# Fitting a minibinder to a Fodinicurvata PAS domain

The surface that the binder covers consists of one face of a helix and several neighbouring loops on a PAS domain-containing protein from Fodinicurvata. It offers aromatic and aliphatic side chains, exposed backbone and several charged groups. The binder is a 76-residue miniprotein that meets it mainly with its first helix.

Target sequence: MTNQDSGLSLRHPQLKSLYREWVKLCGEGTFPMAADLDPRDLRPWLDHLVVIRITADGRFVYGYYNPNYAEIFDGDRVGQSLESLPEEQRRLLEAEYRQVQQERLPTSRIYTALFYGEEQSWERLVLPFFTPKGRVEKMLVGAYRLNQ

Starting binder sequence: EYEITPDVELDDNKITFIFRVPEDLDPEWVEFTVSRFKMLVRIAKFDYDNGEITAEEVIEKLKKFAKKNGIDLEIR

In silico complex, binder last:
């Protein structure tokens, strides 16, 4: 029954640097504000970023979807909810985003996806952004393909 | 008075943090502050594991947070 914090582990150098940028926004224990999140301030990572908004009714909706992903994954998703995704992918992402919302801590994972018939490994980092009352209102998502 | 323990392992030692807060504080404020502390622990542990800061620097960051928020922090 011991509660243990396993910590965050990141492999991709660009995700490590993105995480450190998020840490700068946290300062010494403050929550980074969702109102101040502007992907244009994150130019080094911009082509690998997605912003997820949490709506008043609790849905996850794409608020920013970088053009590189729109080309690779066949379309811009801005304005769409996760329900537009294939069901298996939707359930996995929804669970991961819900965990971040509830725990208020970043998560990362490595996942495998088929793309043009090729199996690819990717690393995803999910970073919460908050209202002044400490609720997660947006998530900044960075994902990079790992070398095989 | 609440004991709130996010634990962290530094140099193979488990370090336990105990928050002591007045019993008349708003429970929502307490939960909010615990969440911020857990976030700071996660950040400090990451920097420690990557060799960016020492164990002493981790402890100092956490003590500074506690002082700033008016919390008695016991470190064991």
């Amino acid at each position: 029954m011991t509660n243990q914090d396993s910590g965050l582990s990141l492999r991709h150098p660009q995700l490590k640097s993105l995480y450190r940028e998020w840490v700068k926004l946290c300062g010494e224990g403050t929550f980074p504000m969702a109102a101040d999140l502007d992907p244009r301030d994150l130019r080094p990572w911009l082509d690998h970023l997605v912003v997820i908004r949490i709506t008043a009714d609790g849905r996850f909706v794409y608020g920013y979807y970088n053009p590189n992903y729109a080309e690779i994954f066949d379309g811009d998703r801005v304005g769409q909810s996760l329900e537009s995704l294939p069901e298996e992918q939707r359930r996995l992402l929804e669970a991961e985003y819900r965990q971040v919302q509830q725990e208020r801590l970043p998560t990362s994972r490595i996942y495998t996806a088929l793309f043009y018939g090729e199996e690819q490994s990717w690393e995803r980092l999910v970073l919460p952004f908050f209202t002044p009352k400490g609720r997660v209102e947006k998530m900044l998502v960075g994902a990079y393909r790992l070398n095989q | 008075e609440y004991e709130i323990t996010p634990d962290v392992e530094l140099d193979d030692n488990k370090i336990t943090f105990i928050f002591r807060v007045p019993e008349d504080l708003d429970p929502e404020w307490v939960e909010f502050t615990v969440s911020r502390f857990k976030m700071l622990v996660r950040i400090a542990k990451f920097d420690y594991d990557n060799g960016e800061i020492t164990a002493e620097e981790v402890i100092e960051k956490l003590k500074k947070f506690a002082k700033k928020n008016g919390i008695d922090l016991e470190i064991r």

All structures and outcomes here are computed predictions, plausible but untested by experiment. Each variant is made from the running best, initially the starting design, and compared with it. Target residues are marked as such, and all others belong to the binder.

## The first helix and nearby strands

Problem: What happens with L40->F and I43->T, both in the first helix?

Solution: The modelled interaction gets much weaker. Originally, L40 only grazes target G29, while I43 rests against target W22, V23 and C26. The variant has no reliable placement. A smaller, polar threonine may suit that hydrophobic patch poorly, though the two mutations are not separated here.

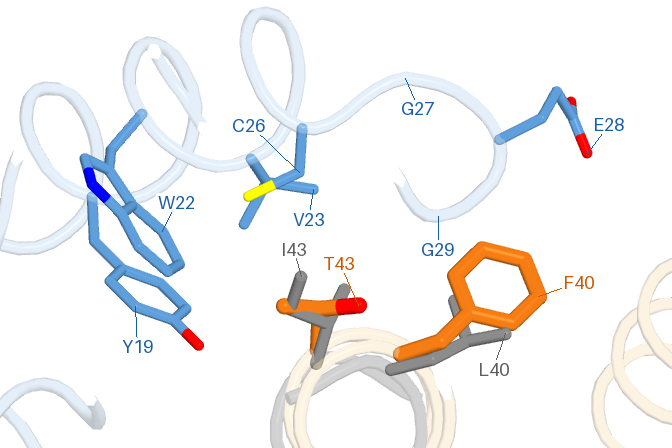
I43->T and L40->F near target W22, V23, C26 and G29, with old side chains in gray, new ones in orange and target residues in blue. Here and below, any dashes link polar atoms that lie close in one sampled model; only those that persist from model to model count as bonds in the text.

Problem: How does the binder fare with D7->P in the first strand and E31->L in the first helix?

Solution: It ranks worse, and its pose is uncertain. D7 hardly reaches target N3 and D5, but E31 forms a salt bridge with target R104, which leucine cannot do. Proline may also disturb the strand.

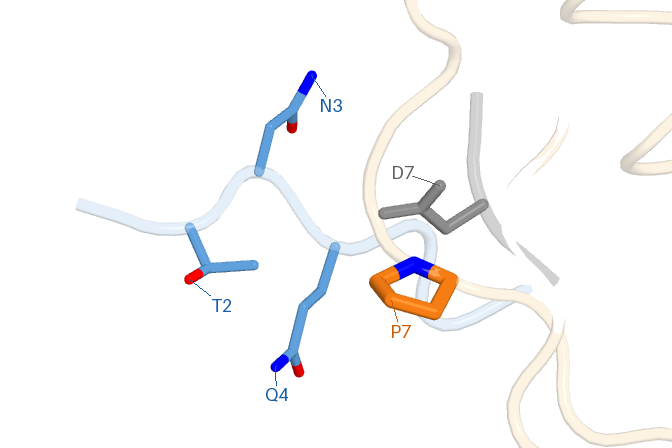
D7->P near target T2, N3 and Q4, with the variant laid onto the earlier pose.

Problem: What follows from reversing two helix charges, E31->K and K38->E?

Solution: Predicted affinity is far lower, with no dependable pose. K38 only brushes target L105, whereas E31 pairs with target R104. Replacing that attraction with repulsion between positive charges is a plausible cause.

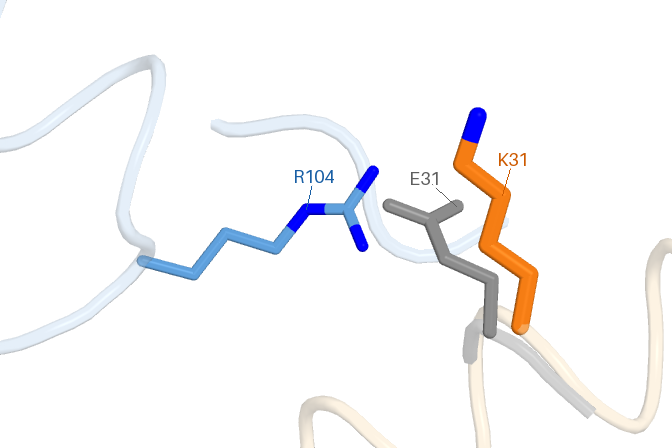
E31->K beside target R104, with the variant laid onto the earlier pose.

Problem: What do R42->N and D47->W do further along the helix?

Solution: The variant comes out far behind in the prediction. R42 forms a salt bridge with target D5, lies against target G7, L8 and L105, and hydrogen bonds to the backbone of target P106. D47 pairs with target R20. The new contacts are uncertain, but asparagine may be too short to reach that backbone, and tryptophan has no charge to offer.

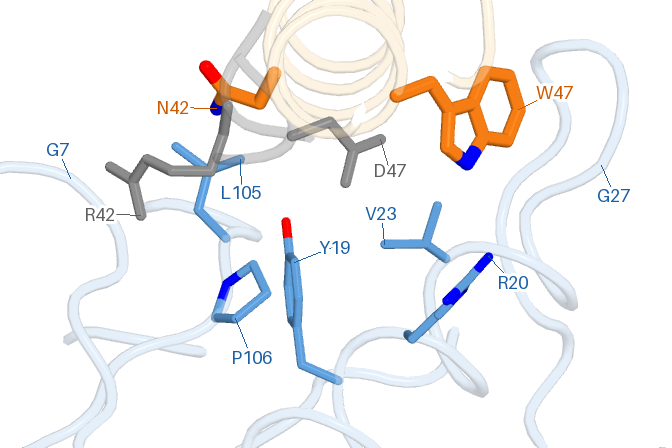
R42->N and D47->W with target G7, Y19, R20, L105 and P106.

Problem: And if L40->F is combined with R42->K?

Solution: This ranks worse and cannot be placed with confidence. L40 has little contact to lose. Lysine keeps the charge of R42 but lacks its flat hydrogen-bonding end, which suggests that charge alone may not secure the contact near target P106.

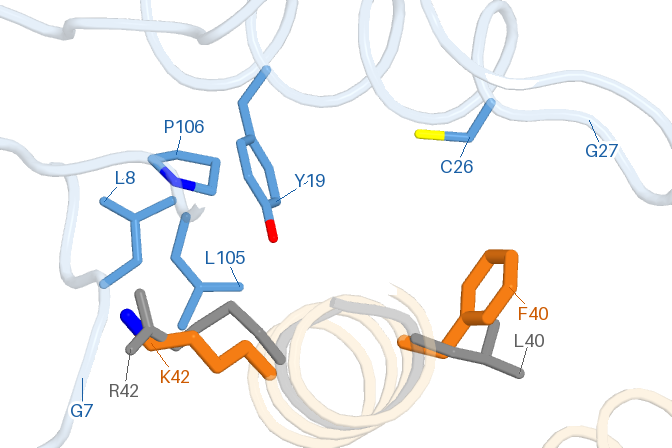
R42->K and L40->F with target L8, C26, L105 and P106.

Problem: What comes of D7->H in the strand and N50->F at the end of the first helix?

Solution: Predicted affinity is about the same. D7 skims target N3 and D5, and N50 skims target K16 and R20. Neither replacement keeps a lasting contact, and the binder sits in a different pose, so these contacts explain little. The starting design stays the running best.

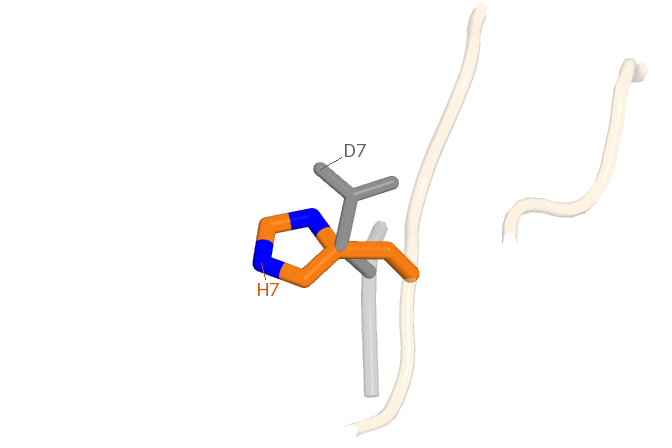
D7->H, with the old binder laid onto the new pose and no target residue close enough to draw.

Problem: How does E31->L fare alongside K14->Y in the second strand?

Solution: The modelled interaction becomes much weaker, and no clear pose emerges. K14 scarcely meets target T2. Both variants carrying E31->L give up the salt bridge to target R104 and fall behind, which points to a role for the acid without isolating it.

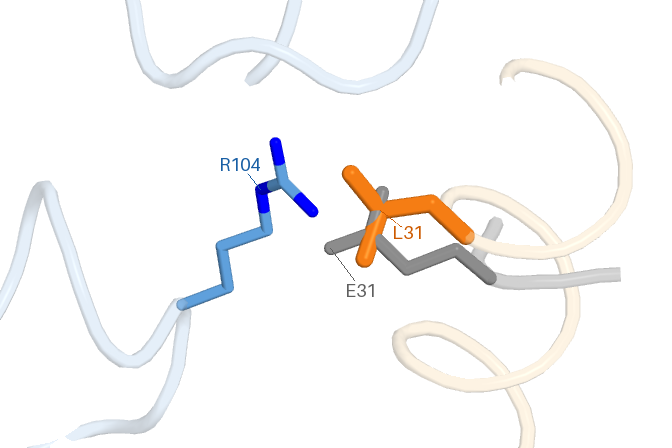
E31->L beside target R104.

## Around the target's central helix and loops

Problem: What is the effect of F32->Y and L40->A in the first helix?

Solution: The variant comes out about level in the prediction and is not kept. Y32 lies against target F31, K133 and G134 just as F32 does, while A40 loses a faint contact with target G29. The extra hydroxyl seems tolerated, and leucine appears to add little in this pose.

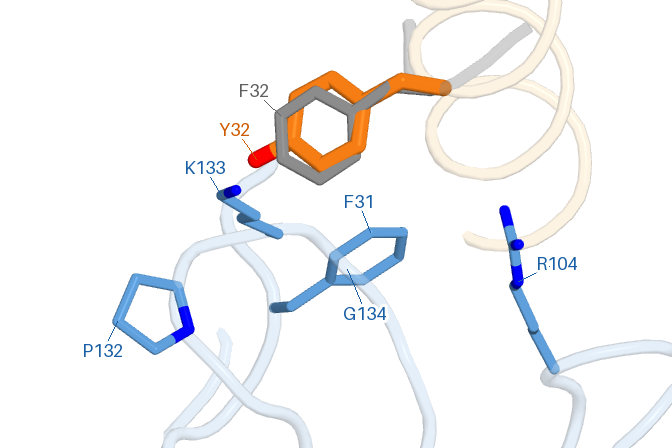
F32->Y with target F31, K133 and G134.

Problem: What about L40->M with F65->L in the second helix?

Solution: Predicted affinity is lower, and the placement is unreliable. L40 only grazes target G29, and F65 target E28 and G29, so the contacts do not explain the result. Altered packing within the binder is one possibility.

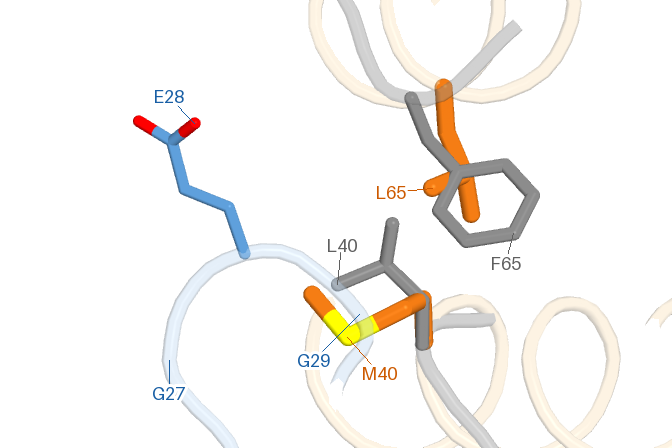
L40->M and F65->L near target G27, E28 and G29.

Problem: How does the first helix take M39->F and D47->K?

Solution: The variant ranks far worse, with no settled pose. M39 fits among target W22, C26, G29 and F31, where a rigid ring may be harder to accommodate than flexible methionine. D47->K also replaces the acidic partner of target R20 with a like charge. Either could be responsible.

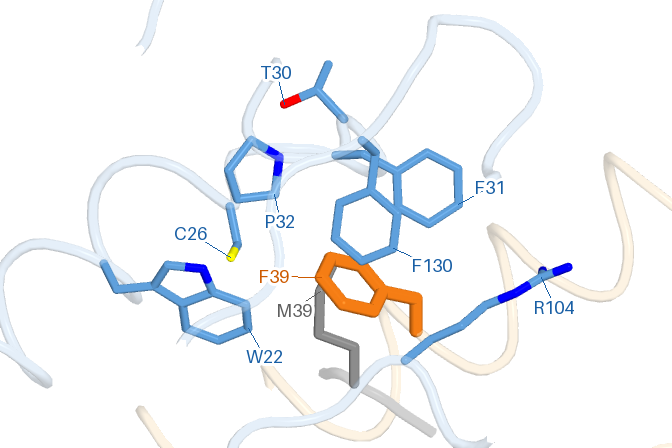
M39->F among target W22, C26, F31 and F130.

Problem: Where do D7->S in the strand and S35->D in the helix lead?

Solution: The modelled interaction gets weaker. S35 hydrogen bonds to target R104, but D35 lies against target Y19 and V23 in a different pose. S7 loses the marginal contacts of D7. An acid introduced near an arginine thus need not form a salt bridge with it.

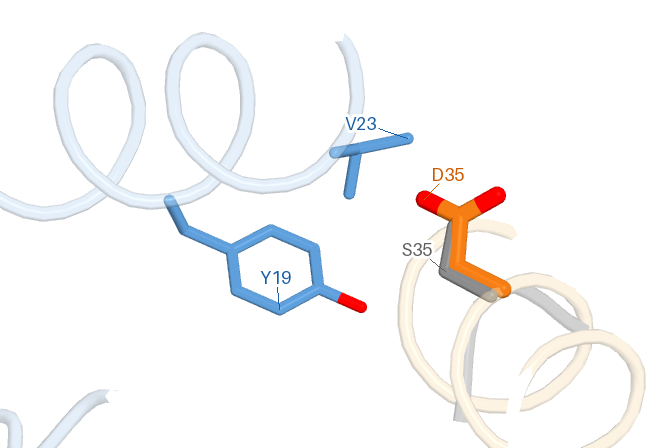
S35->D with target Y19 and V23, the old binder laid onto the new pose.

Problem: What results from V21->F in the second strand and E52->D in the loop after the first helix?

Solution: This one comes out behind in the prediction. D52 retains the salt bridge to target R20, and position 21 has no persistent target contact before or after. The contacts leave the loss unexplained, although a bulky F21 might strain the fold.

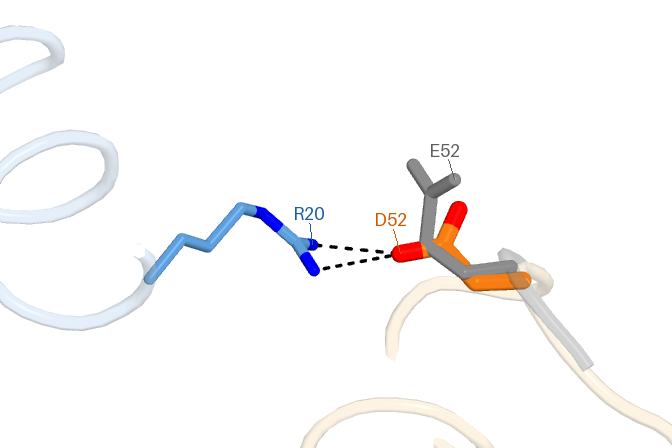
E52->D beside target R20.

Problem: What if D47->K comes with R36->F, also in the first helix?

Solution: Predicted affinity is much lower, and the pose is unresolved. R36 lies against target F31 and hydrogen bonds to the backbone of target G29, a bond that a phenyl ring cannot make. Both variants with D47->K fall far behind, consistent with repulsion from target R20, though each has a second suspect.

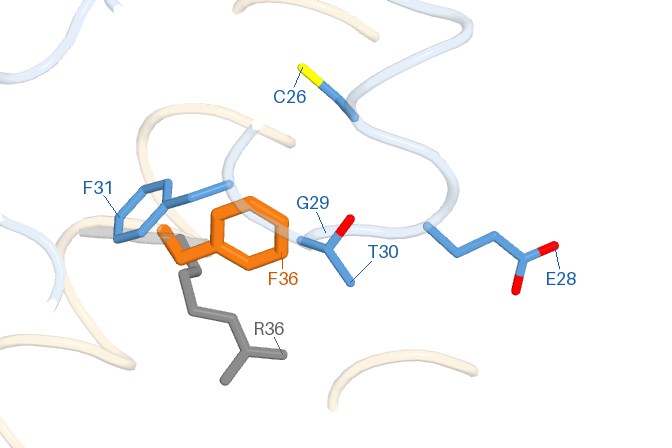
R36->F near target G29 and F31, with the variant laid onto the earlier pose.

## Along the flanks of the first helix

Problem: How do E31->D and R42->Q perform together?

Solution: The modelled interaction gets stronger, and this variant becomes the running best. D31 keeps the salt bridge with target R104. Q42 gives up the bridge to target D5 but retains the backbone hydrogen bond to target P106, rests against target L8 and P106, and hydrogen bonds to target Y19.

Elsewhere, S35 gains contact with target F31, and F46 and N50 reach target K16, the latter by a hydrogen bond. I43 loses target C26 and F46 loses target L8. Glutamine may offer reach that asparagine lacks and a better bonding geometry than lysine, but neither mutation can be credited alone.

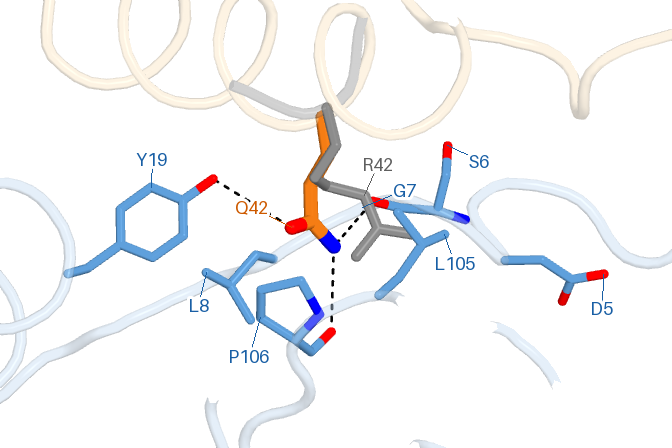
R42->Q with target D5, L8, Y19 and P106.

Problem: What do the helix mutations F32->H and K38->R change?

Solution: The variant ranks better, and both mutations carry forward. In the running best, F32 lies only against target F31. H32 also reaches target K133 and G134, with a hydrogen bond to the backbone of target K133. K38 rests on target L105, whereas R38 merely brushes target E103 and L105.

M39 and I43 gain contact with target C26, M39 trades target F130 for target G29, and Q42 loses its bond to target Y19. A polar ring at the edge and closer packing at the centre may both help.

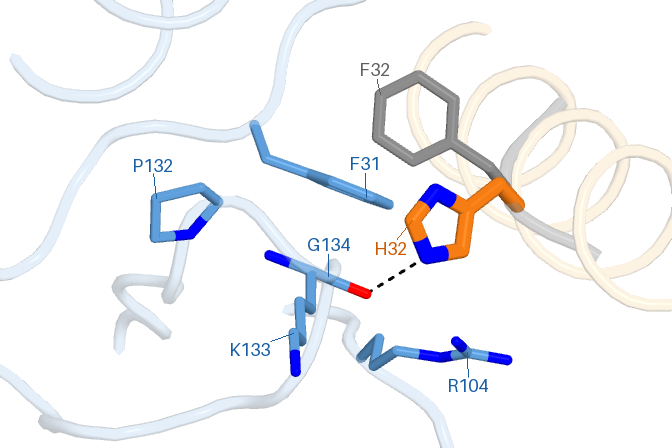
F32->H with target F31, K133 and G134.

Problem: What happens when P6->V in the first strand accompanies L40->F?

Solution: Predicted affinity is higher, making this the running best. V6 loses proline's faint contact with target N3. F40 lies against target E28 and G29, as L40 does by this stage. K45 gains target G7 and F65 gains target G29, while R36 and M39 stop packing against target G29 and H32 loses its backbone bond.

The ring may cover this loop better, or valine may suit the strand. Since L40->F also appears in two variants that fall behind, those losses probably reflect its partners or the earlier background.

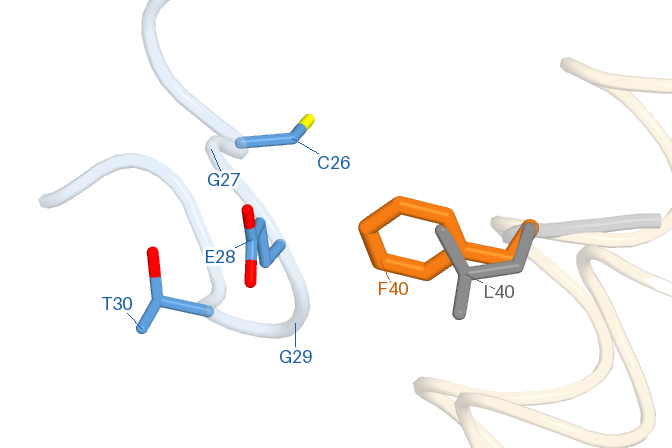
L40->F beside target G27, E28 and G29.

## The helix end and adjoining loop

Problem: What is the result of D7->N with N50->E?

Solution: The ranking is essentially unchanged, and the running best stays. E50 replaces a hydrogen bond to target K16 with packing and a salt bridge. N7 grazes target Q4 and D5 where D7 has no lasting contact, and F46 loses target L8, which it touches again in the running best. An exposed salt bridge may add little because water competes for both charges.

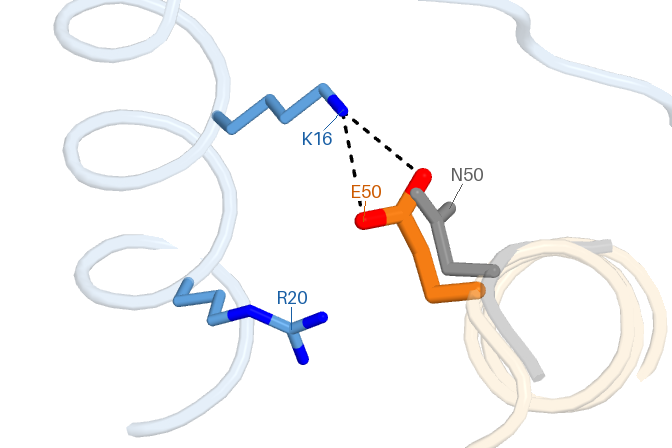
N50->E with target K16 and R20.

Problem: How do I43->V and N50->L compare with the running best?

Solution: The variant comes out far behind in the prediction. I43 spans target W22, V23 and C26, but the shorter valine reaches only target V23. L50 loses the hydrogen bond to target K16 and just skims target R20, and F46 loses target L8. Together with the I43->T variant, this suggests that the patch needs isoleucine's full length.

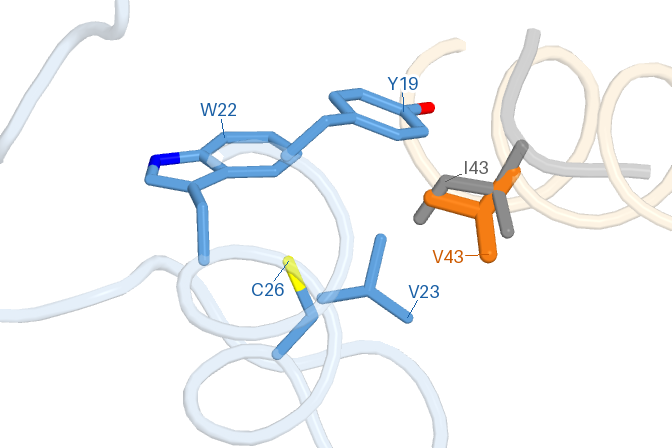
I43->V with target Y19, W22, V23 and C26.

Problem: What do F46->R in the helix and E52->Q in the loop bring?

Solution: The modelled interaction is far weaker, with no trustworthy pose. F46 nestles against target L8, L10, Y19 and R20. Arginine would put a positive charge in this largely hydrophobic site, while glutamine removes an acidic partner of target R20. Both may contribute.

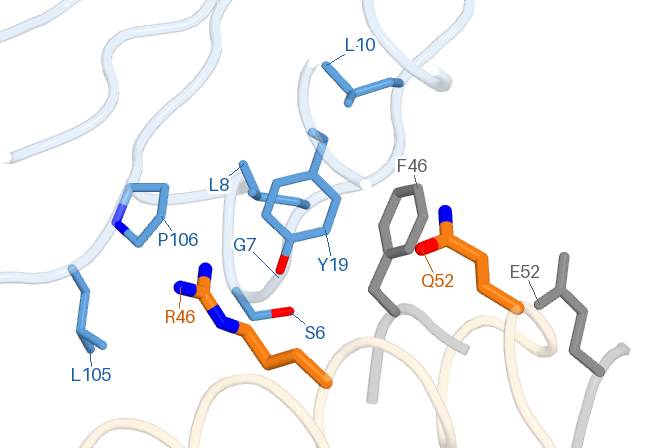
F46->R and E52->Q with target L8, L10 and Y19.

## The whole interface

The best design overall carries P6->V, E31->D, F32->H, K38->R, L40->F and R42->Q. It ranks far better than the starting design, and its interface is predicted with confidence.

Final binder sequence: EYEITVDVELDDNKITFIFRVPEDLDPEWVDHTVSRFRMFVQIAKFDYDNGEITAEEVIEKLKKFAKKNGIDLEIR

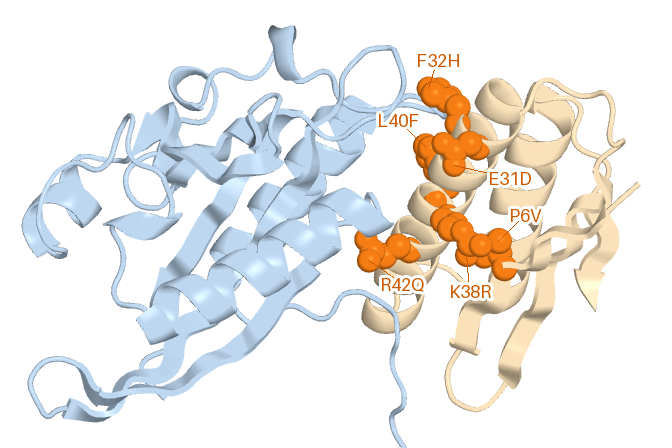
The final complex, with the target in pale blue, the binder in pale orange and side chains that differ from the start as orange spheres.

The predictions favor a helix with a hydrophobic stripe: flexible M39 against target W22, C26 and F31, full-length I43 against target W22, V23 and C26, and aromatic F46 against target L8, L10 and Y19. Beside it, a ring at position 32 covers target F31, and F40 lies over target E28 and G29.

Around this stripe they favor acids facing the target's arginines, at position 31 for target R104 and at positions 47 and 52 for target R20, with K68 opposite target E28. Hydrogen bonds complete the fit, from S35 to target R104, N50 to target K16, and R36 and Q42 to the backbone of target G29 and P106 respectively.

Because the mutations come in pairs, lessons about single positions remain inferences. With that caution, the predictions favor designs that avoid shrinking position 43, putting a ring at 36 or 39, charging 35 or 46, or removing or reversing the acids that face target R104 and R20.